User: A histidine sits among the helices of the DUF3861 domain-containing protein from Aeromonadaceae, in a site lined with leucines and methionines and edged with charges. I have a nanobody design aimed at that site.

Target: MRGHQYRITIEALADDAPPARTFTATCHDELLGLLERVGTRAPLTADESAAMLTGLKLLGEVAMNHRREAPFSELHPHLGAFIMALKGKARASRDSDAQPE

Starting nanobody: QVQLVESGGGSVQAGGSLRLSCAASGTGIRIGFWGWFRQAPGKEREGVAALFSESGSTYYADSVKGRFTVSLDNAKNTVYLQMNSLKPEDTALYYCAAVPEDRSPVSLLFGYAYWGQGTQVTVSA

A model of the two together, with the target as the first chain:
């Protein structure tokens, strides 16, 4: 699978904050499409959903790349359990589990 | 490209058992996450069970917990669904689904990448 590359910039909103920090990330899935397609997940707000999905995807990519090394080996199965719990709460949803053909 | 082929469907009386199989074939990619889904006529497709290959972790829908067991034969690249104490409401077309092993579990939020064509299970009262 080809990767999707992003420039990620974190800019603090407070006065006199440090300069914005920028880094690059590569993801197996298209992140902007993920945010759009999965959208807001109750009971979370739109901003909480975006933060959660972005954080999960970025952490998941790093954890996957190091899944056999501590401490990421300890995290990796718990990410799976968390994702399955999220999907279980939306068990009637058709968005992510629809038959592709 | 991965191909999934289900087998083992059929007709049974309520209380009976069936074992479904799903074999993955194709070039160069091993499966990281397996799923079983089902769709009854006129109903939405629902997840039934999942298995993560590396950890061996399994997950089940509440409606089948205790009755169905998912297992993996890594050497044959084949996942199984043992269905015991079958009920008429288990009647459905059962699908196998898969995600390659190079994907994080977070990728399951997009759904499964590969799908089989399904095998019919019919449970008579």
């Amino acid at each position: 699978m080809r990767g999707h590359q992003y420039r990620i910039t974190i800019e603090a909103l407070a006065d006199d904050a440090p300069p914005a920090r920028t880094f690059t990330a590569t993801c197996h899935d298209e992140l902007l499409g993920l945010l759009e397609r999965v959208g807001t997940r109750a009971p979370l707000t739109a901003d909480e959903s975006a933060a959660m999905l972005t954080g999960l995807k970025l952490l998941g990519e790093v954890a996957m790349n190091h899944r056999r090394e501590a401490p990421f080996s300890e995290l990796h199965p718990h990410l799976g359990a968390f994702i399955m719990a999220l999907k279980g709460k939306a068990r009637a949803s058709r968005d992510s589990d629809a038959q592709p053909e | 490209q991965v191909q999934l082929v289900e087998s083992g469907g059929g007709s049974v009386q309520a209380g009976g058992s069936l074992r479904l199989s799903c074999a993955a074939s194709g070039t160069g990619i091993r499966i990281g996450f397996w799923g079983w889904f089902r769709q009854a006529p006129g109903k939405e497709r629902e997840g039934v069970a999942a298995l993560f290959s590396e950890s061996g972790s399994t997950y089940y829908a509440d409606s089948v917990k205790g009755r169905f067991t998912v297992s993996l034969d890594n050497a044959k690249n084949t996942v199984y669904l043992q269905m015991n104490s079958l009920k008429p409401e288990d009647t459905a077309l059962y699908y196998c689904a898969a995600v390659p092993e190079d994907r994080s579990p977070v990728s399951l939020l997009f759904g499964y990448a590969y799908w089989g064509q399904g095998t019919q299970v019919t449970v008579s009262a």

How should I read the effects of mutating it?

Reply: Every structure and outcome here is a computed prediction, with no laboratory measurement behind it. Each design is compared with the reference, the best design up to that point. Residues are numbered sequentially along each chain, without an antibody numbering scheme.

User: The nanobody's Pro105, in CDR3, rests against the target's His76 and Gly80. What does P105E do?

Reply: The modelled interface improves greatly, and this design becomes the reference. Glu105 hydrogen-bonds to His76 and lies against Leu79. A carboxylate probably suits the histidine, whereas proline's side chain offers it no polar partner.

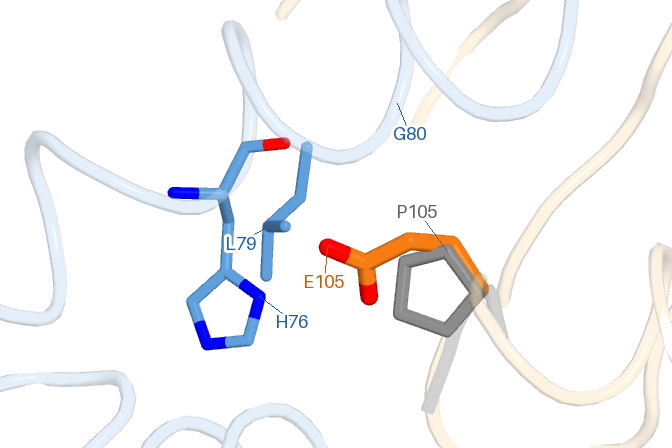
P105E beside the target's His76, Leu79 and Gly80, with the old side chain gray, the new one orange and target residues blue. In every panel, a dashed line is a polar contact in that particular model; only those that persist from model to model count as bonds in the text.

User: Further along CDR3, Leu109 contacts the target's Leu53, Ile83 and Leu86, while Gly111 forms a backbone hydrogen bond with its Ser96. What about L109Q with G111A?

Reply: The modelled interface deteriorates sharply, and the nanobody can no longer be placed reliably. Glutamine may suit that greasy patch poorly, or alanine may restrict the loop's backbone; the pair cannot be separated.

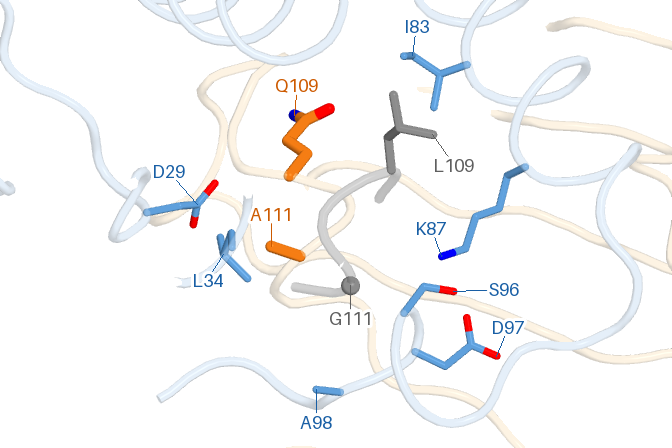
L109Q and G111A laid onto the reference pose, near the target's Ile83, Lys87 and Ser96.

User: The binder's Leu108 touches the target's Ile83 and Lys87, and its backbone hydrogen-bonds to that lysine. And L108M?

Reply: The modelled interface holds about level, so the reference stays. Met108 keeps the Ile83 contact and the backbone bond, suggesting that one hydrophobic side chain can stand in for the other.

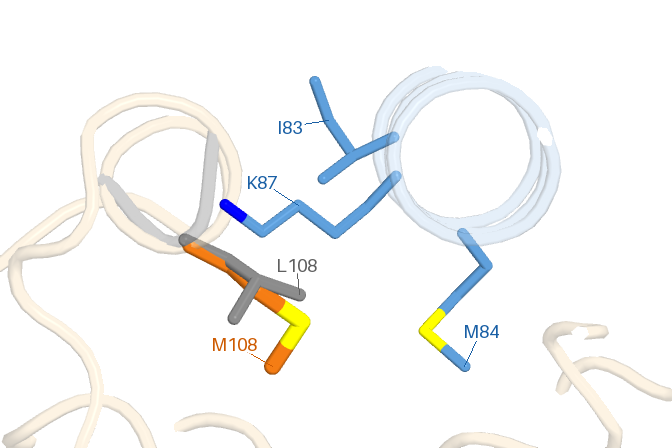
L108M with the target's Ile83, Met84 and Lys87.

User: Suppose Glu105, which engages the target's His76 and Leu79, is replaced through E105N.

Reply: That brings a large deterioration in the modelled interface. Asn105 only grazes its neighbours and makes no hydrogen bond to His76. It probably lacks the reach, the charge or both.

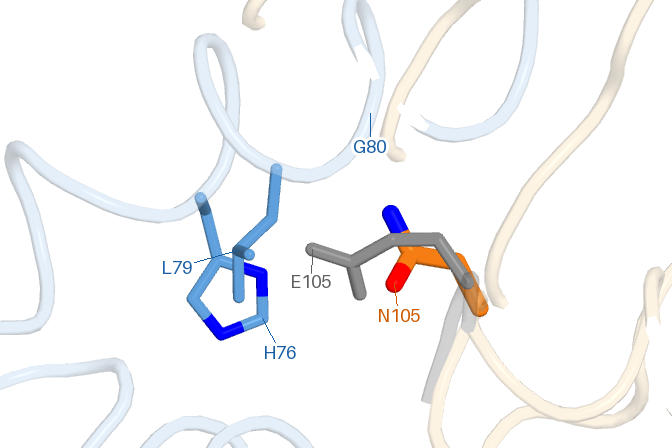
E105N with the target's His76, Leu79 and Gly80.

User: Ser107 in CDR3 hydrogen-bonds to the target's Asp29 and Lys57. How does S107V fare?

Reply: The modelled interface deteriorates severely, leaving no trustworthy binding pose. Valine has no hydroxyl, so it presumably puts a branched hydrocarbon between two charged groups that serine could satisfy.

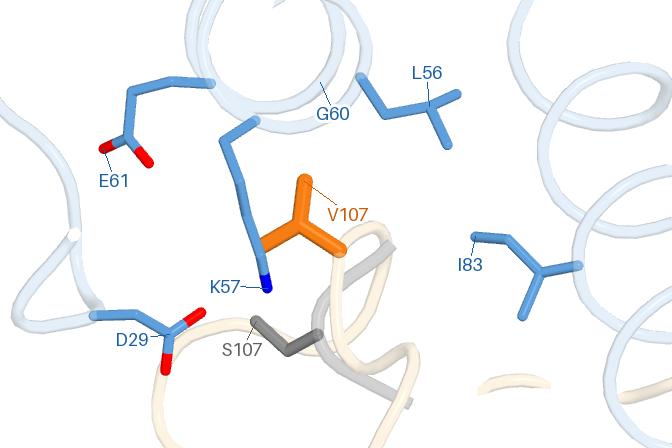
S107V with the target's Asp29, Lys57 and Glu61.

User: Gly35 in CDR1 just brushes the target's Met84, and Phe110 in CDR3 nestles among its Leu31, Leu34, Leu53 and Lys57. What follows from G35L plus F110L?

Reply: Together they make the modelled interface deteriorate greatly. Leu35 reaches Met84, but the binder's Phe33 and Ala50 lose it, and Leu110 touches only Asp29 and Leu34. Crowding at one position and underfilling at the other are both plausible.

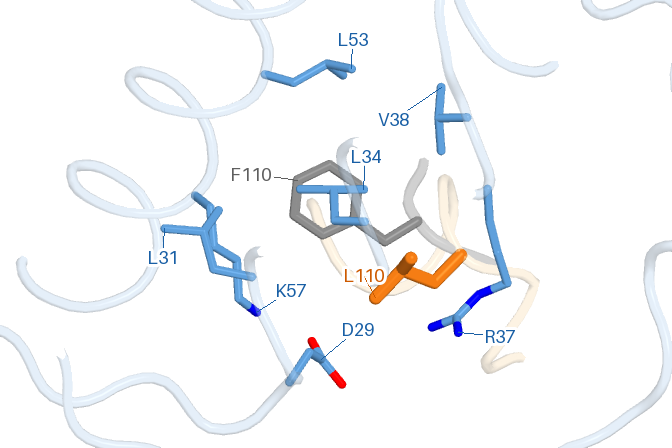
F110L with the target's Asp29, Leu31, Leu34, Leu53 and Lys57.

User: Back to Leu108, against the target's Ile83 and Lys87. What happens with L108D?

Reply: The deterioration of the modelled interface is large, and the pose becomes uncertain. Despite the nearby lysine, aspartate seems a poor substitute, probably because leucine and methionine can cover Ile83 with a nonpolar surface.

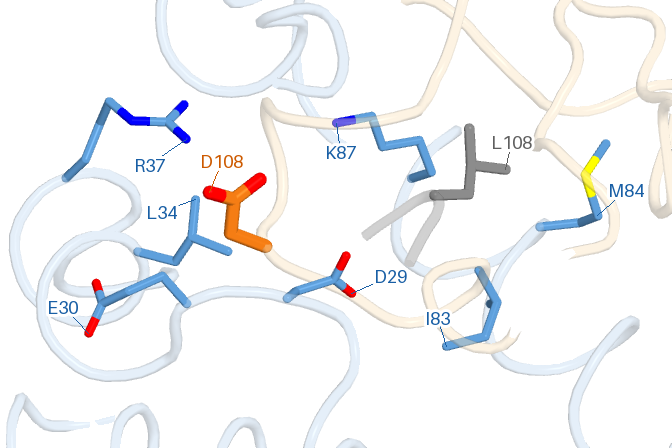
L108D laid onto the reference pose, near the target's Ile83, Met84 and Lys87.

User: What about G35N alone, at the glycine that grazes the target's Met84?

Reply: The modelled interface deteriorates. Asn35 hardly contacts Met84 either, and the pose shifts, with the framework's Phe37 losing the target's Met84 and Lys87. Together with the leucine design, this suggests little room for a side chain here.

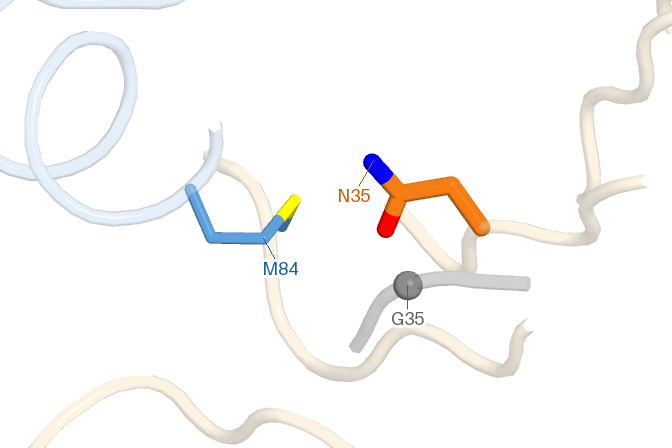
G35N beside the target's Met84.

User: Tyr112 in CDR3 leans on the target's Asp29, Leu34 and Pro100. What does Y112G give?

Reply: An improvement in the modelled interface, making this the new reference. Gly112 only skims Asp29, while the binder's Phe110 gains contact with it. Several other contacts vanish, including Gly111's bond to the target's Ser96, so contacts alone do not explain the result. Glycine may let the loop settle more comfortably.

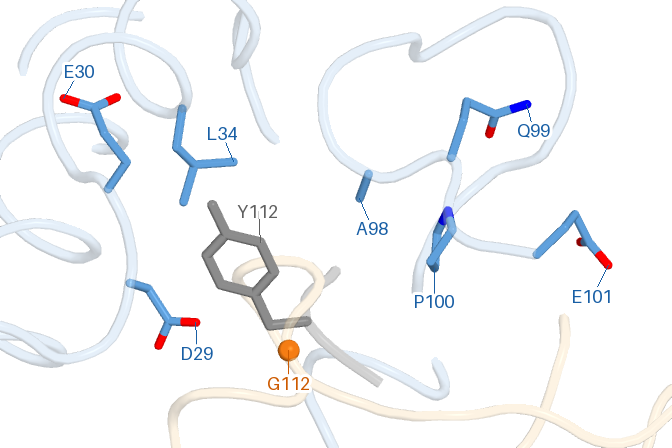
Y112G with the target's Asp29, Leu34 and Pro100.

User: Ser104 in CDR3 lies against the target's Gly60 and Met64, and Leu108 still meets its Ile83 and Lys87. How about S104D with L108M?

Reply: With this pair the modelled interface improves, and both mutations join the reference. Asp104 keeps serine's contacts and adds a salt bridge to Lys57, though it sits near the target's like-charged Asp29 and Glu61. Met108 touches Ile83 and Lys87 without the backbone bond. Since L108M was neutral on an earlier reference, the aspartate is the likelier contributor.

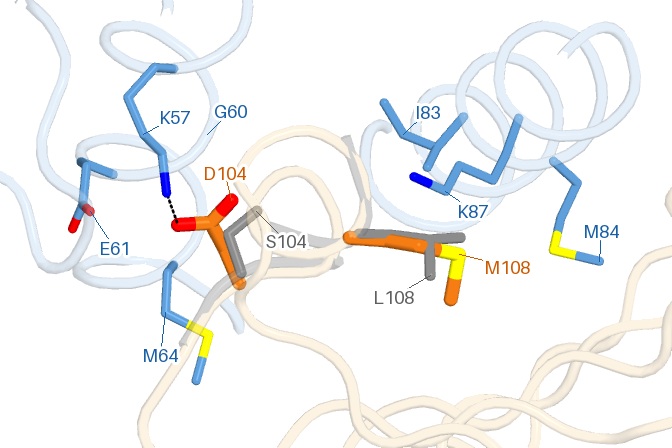
S104D and L108M with the target's Lys57, Glu61, Met64, Ile83 and Lys87.

User: Glu105 bonds to the target's His76, and neighbouring Val106 fits among its Leu56, Lys57, Leu79 and Ile83. What do E105I and V106Y do together?

Reply: The modelled interface deteriorates steeply. Ile105 touches Leu79 and Ile83 but loses His76. Tyr106 contacts Leu56, Gly60 and Ile83, and the binder's Ser107 loses its bond to Lys57. The missing carboxylate, the bulky ring or both could be responsible.

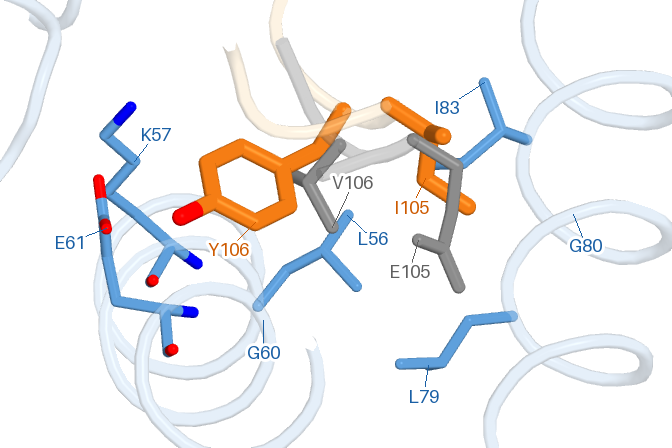
E105I and V106Y with the target's Leu56, Lys57, Gly60, Leu79 and Ile83.

User: Asp104 pairs with the target's Lys57, and Gly112 lightly touches its Asp29. What comes of D104R with G112D?

Reply: Here the modelled interface deteriorates badly, with no dependable placement of the nanobody. Arginine would bring bulk and positive charge next to Lys57, and the new aspartate could repel Asp29. Either might be the cause.

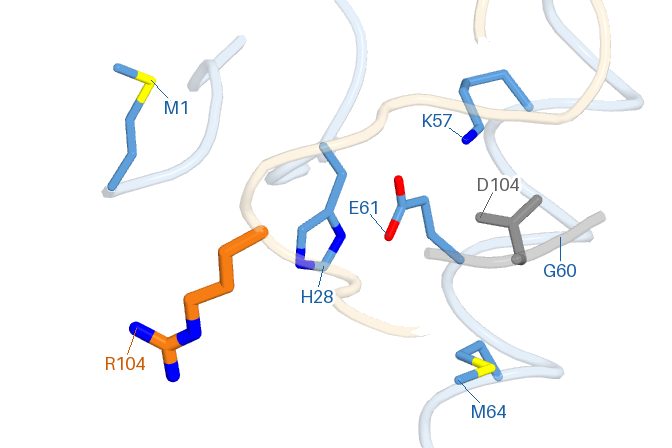
D104R laid onto the reference pose, near the target's Lys57, Glu61 and Met64.

User: And E105Y, replacing the glutamate that meets the target's His76 and Leu79?

Reply: The modelled interface deteriorates greatly. Yet Tyr105 hydrogen-bonds to His76 and spreads over Met64, Leu79, Gly80 and Ile83, so the contacts do not account for the loss. Glutamate's charge may matter more than a hydrogen bond alone.

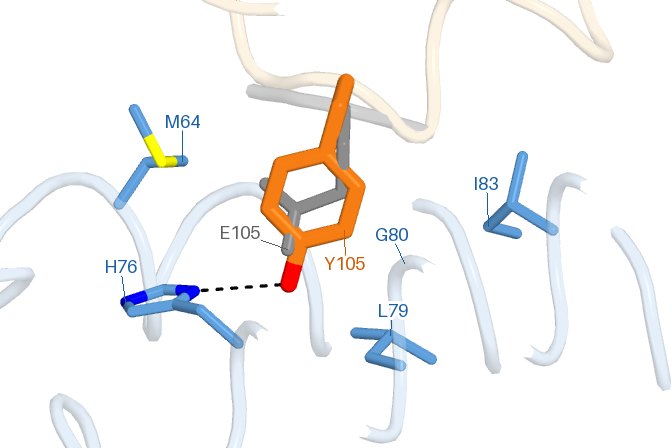
E105Y with the target's Met64, His76, Leu79, Gly80 and Ile83.

User: In CDR2, Tyr59 covers the target's Ala81 and Met84. What is the effect of Y59V?

Reply: The modelled interface is essentially unchanged, and the reference keeps its tyrosine. Val59 touches Pro77 and Ala81 but gives up Met84, so the aromatic ring appears dispensable.

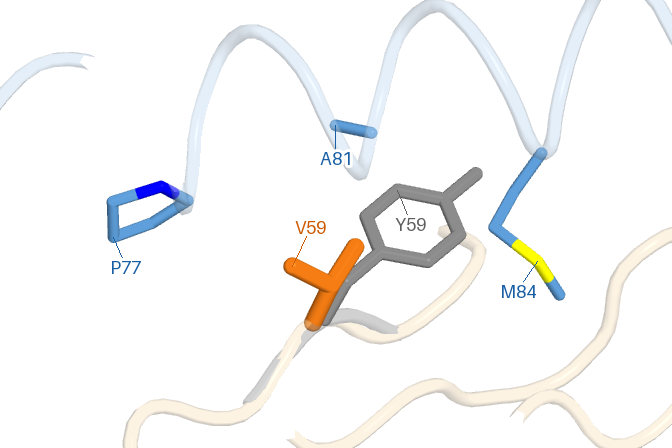
Y59V with the target's Pro77, Ala81 and Met84.

User: Take that same Tyr59, on the target's Ala81 and Met84, and Glu105, on its His76 and Leu79. What about Y59F with E105Q?

Reply: This combination makes the modelled interface deteriorate. Phe59 preserves tyrosine's contacts, while Gln105 bonds to the backbone of His76 and touches Leu79 and Gly80. Because position 59 tolerates valine, the lost charge at 105 is the stronger suspect, though it is not isolated.

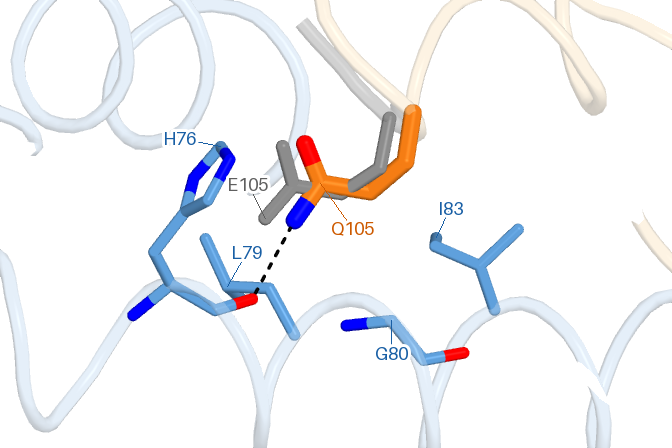
E105Q with the target's His76, Leu79, Gly80 and Ile83.

User: Phe52 in CDR2 rests on the target's His76 and Gly80, so it shares the histidine with Glu105. How do F52Q and E105S fare?

Reply: The modelled interface deteriorates with these two. Gln52 hydrogen-bonds to the backbone of His76 but leaves Gly80, and Ser105 makes only faint contacts. The result fits a preference for glutamate at 105, although losing the ring may also count.

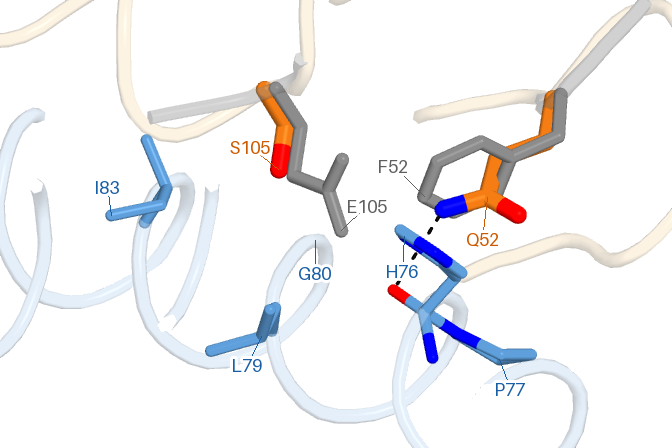
F52Q and E105S with the target's His76, Pro77, Leu79 and Gly80.

User: Ser107 still links the target's Asp29 and Lys57. What does S107E do?

Reply: It causes a deterioration in the modelled interface. Glu107 forms a salt bridge with Lys57, but loses the bond to Asp29 and brings negative charge close to both Asp29 and Glu61. Serine probably fits because its small hydroxyl can donate and accept hydrogen bonds, serving both partners.

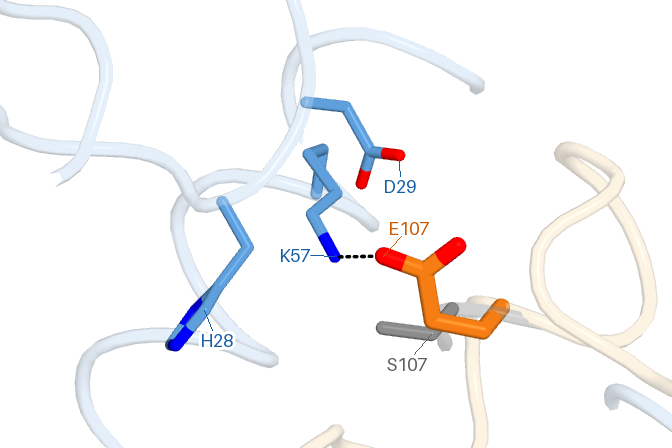
S107E with the target's His28, Asp29 and Lys57.

User: Phe110 now contacts the target's Asp29, Leu31, Leu34, Leu53 and Lys57. What about F110L by itself?

Reply: The modelled interface deteriorates. Leu110 retains only Leu34 and Lys57, suggesting that the larger ring is needed to reach Leu31 and Leu53 and fill this hydrophobic hollow.

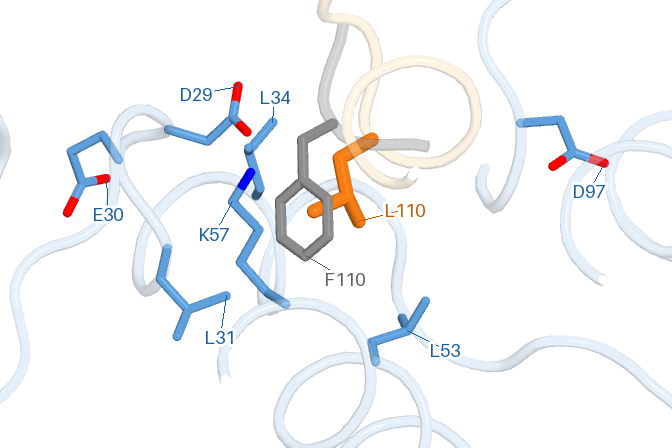
F110L with the target's Asp29, Leu31, Leu34, Leu53 and Lys57.

User: Phe33 in CDR1 lies over the target's Gly80 and Met84. And F33Y?

Reply: With tyrosine there, the modelled interface deteriorates. Tyr33 keeps Met84 and hydrogen-bonds to the backbone of Gly80, so the contacts offer no clear explanation. Burying the hydroxyl may cost more than its bond returns.

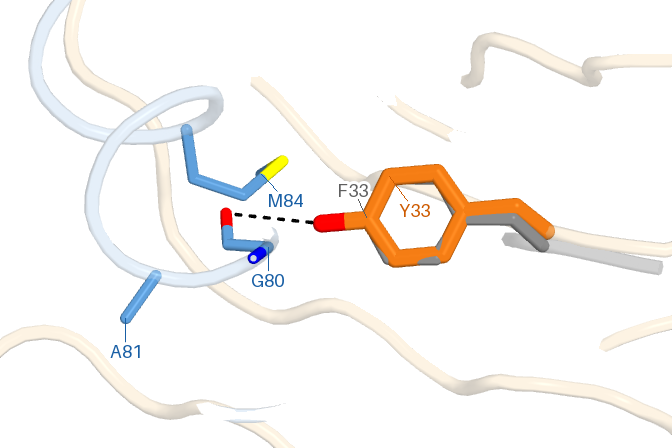
F33Y with the target's Gly80, Ala81 and Met84.

User: Which design comes out best overall?

Reply: The one carrying S104D, P105E, L108M and Y112G, all in CDR3. Its modelled interface is greatly improved over the start and is predicted with confidence.

Final nanobody: QVQLVESGGGSVQAGGSLRLSCAASGTGIRIGFWGWFRQAPGKEREGVAALFSESGSTYYADSVKGRFTVSLDNAKNTVYLQMNSLKPEDTALYYCAAVPEDRDEVSMLFGGAYWGQGTQVTVSA

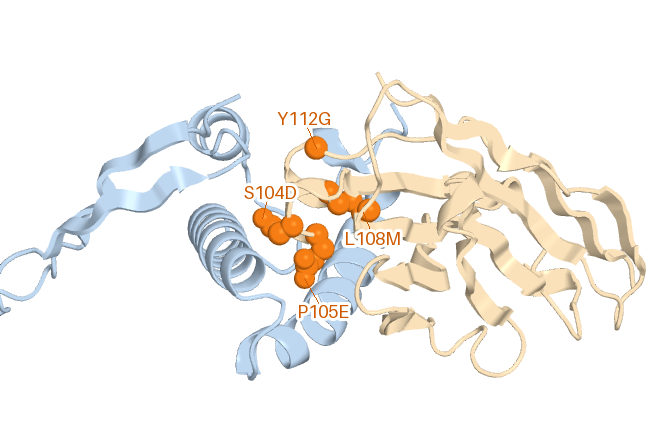
The whole final complex, with the target pale blue, the nanobody pale orange and the side chains that differ from the start as orange spheres.

User: What does this target want from a binder?

Reply: The predictions favor a CDR3 that combines well-placed polar groups with hydrophobic packing. The clearest preference is glutamate at binder position 105, facing the target's His76; every design with another residue there does worse. Around the target's Lys57, they favor serine at 107, which also bonds to Asp29, and probably aspartate at 104.

For packing, they favor phenylalanine at 110 among the target's leucines, leucine or methionine at 108 against Ile83, and phenylalanine at 33 over Gly80 and Met84. Val106 and Leu109 also occupy hydrophobic patches, though neither is mutated alone. Glycine is preferred at 35 and 112, while position 59 accepts tyrosine or valine.

They argue against an acid at 108, valine or glutamate at 107, a smaller side chain at 110 and added bulk at 35. A new hydrogen bond or salt bridge does not ensure a better modelled interface when the side chain suits its other neighbours poorly.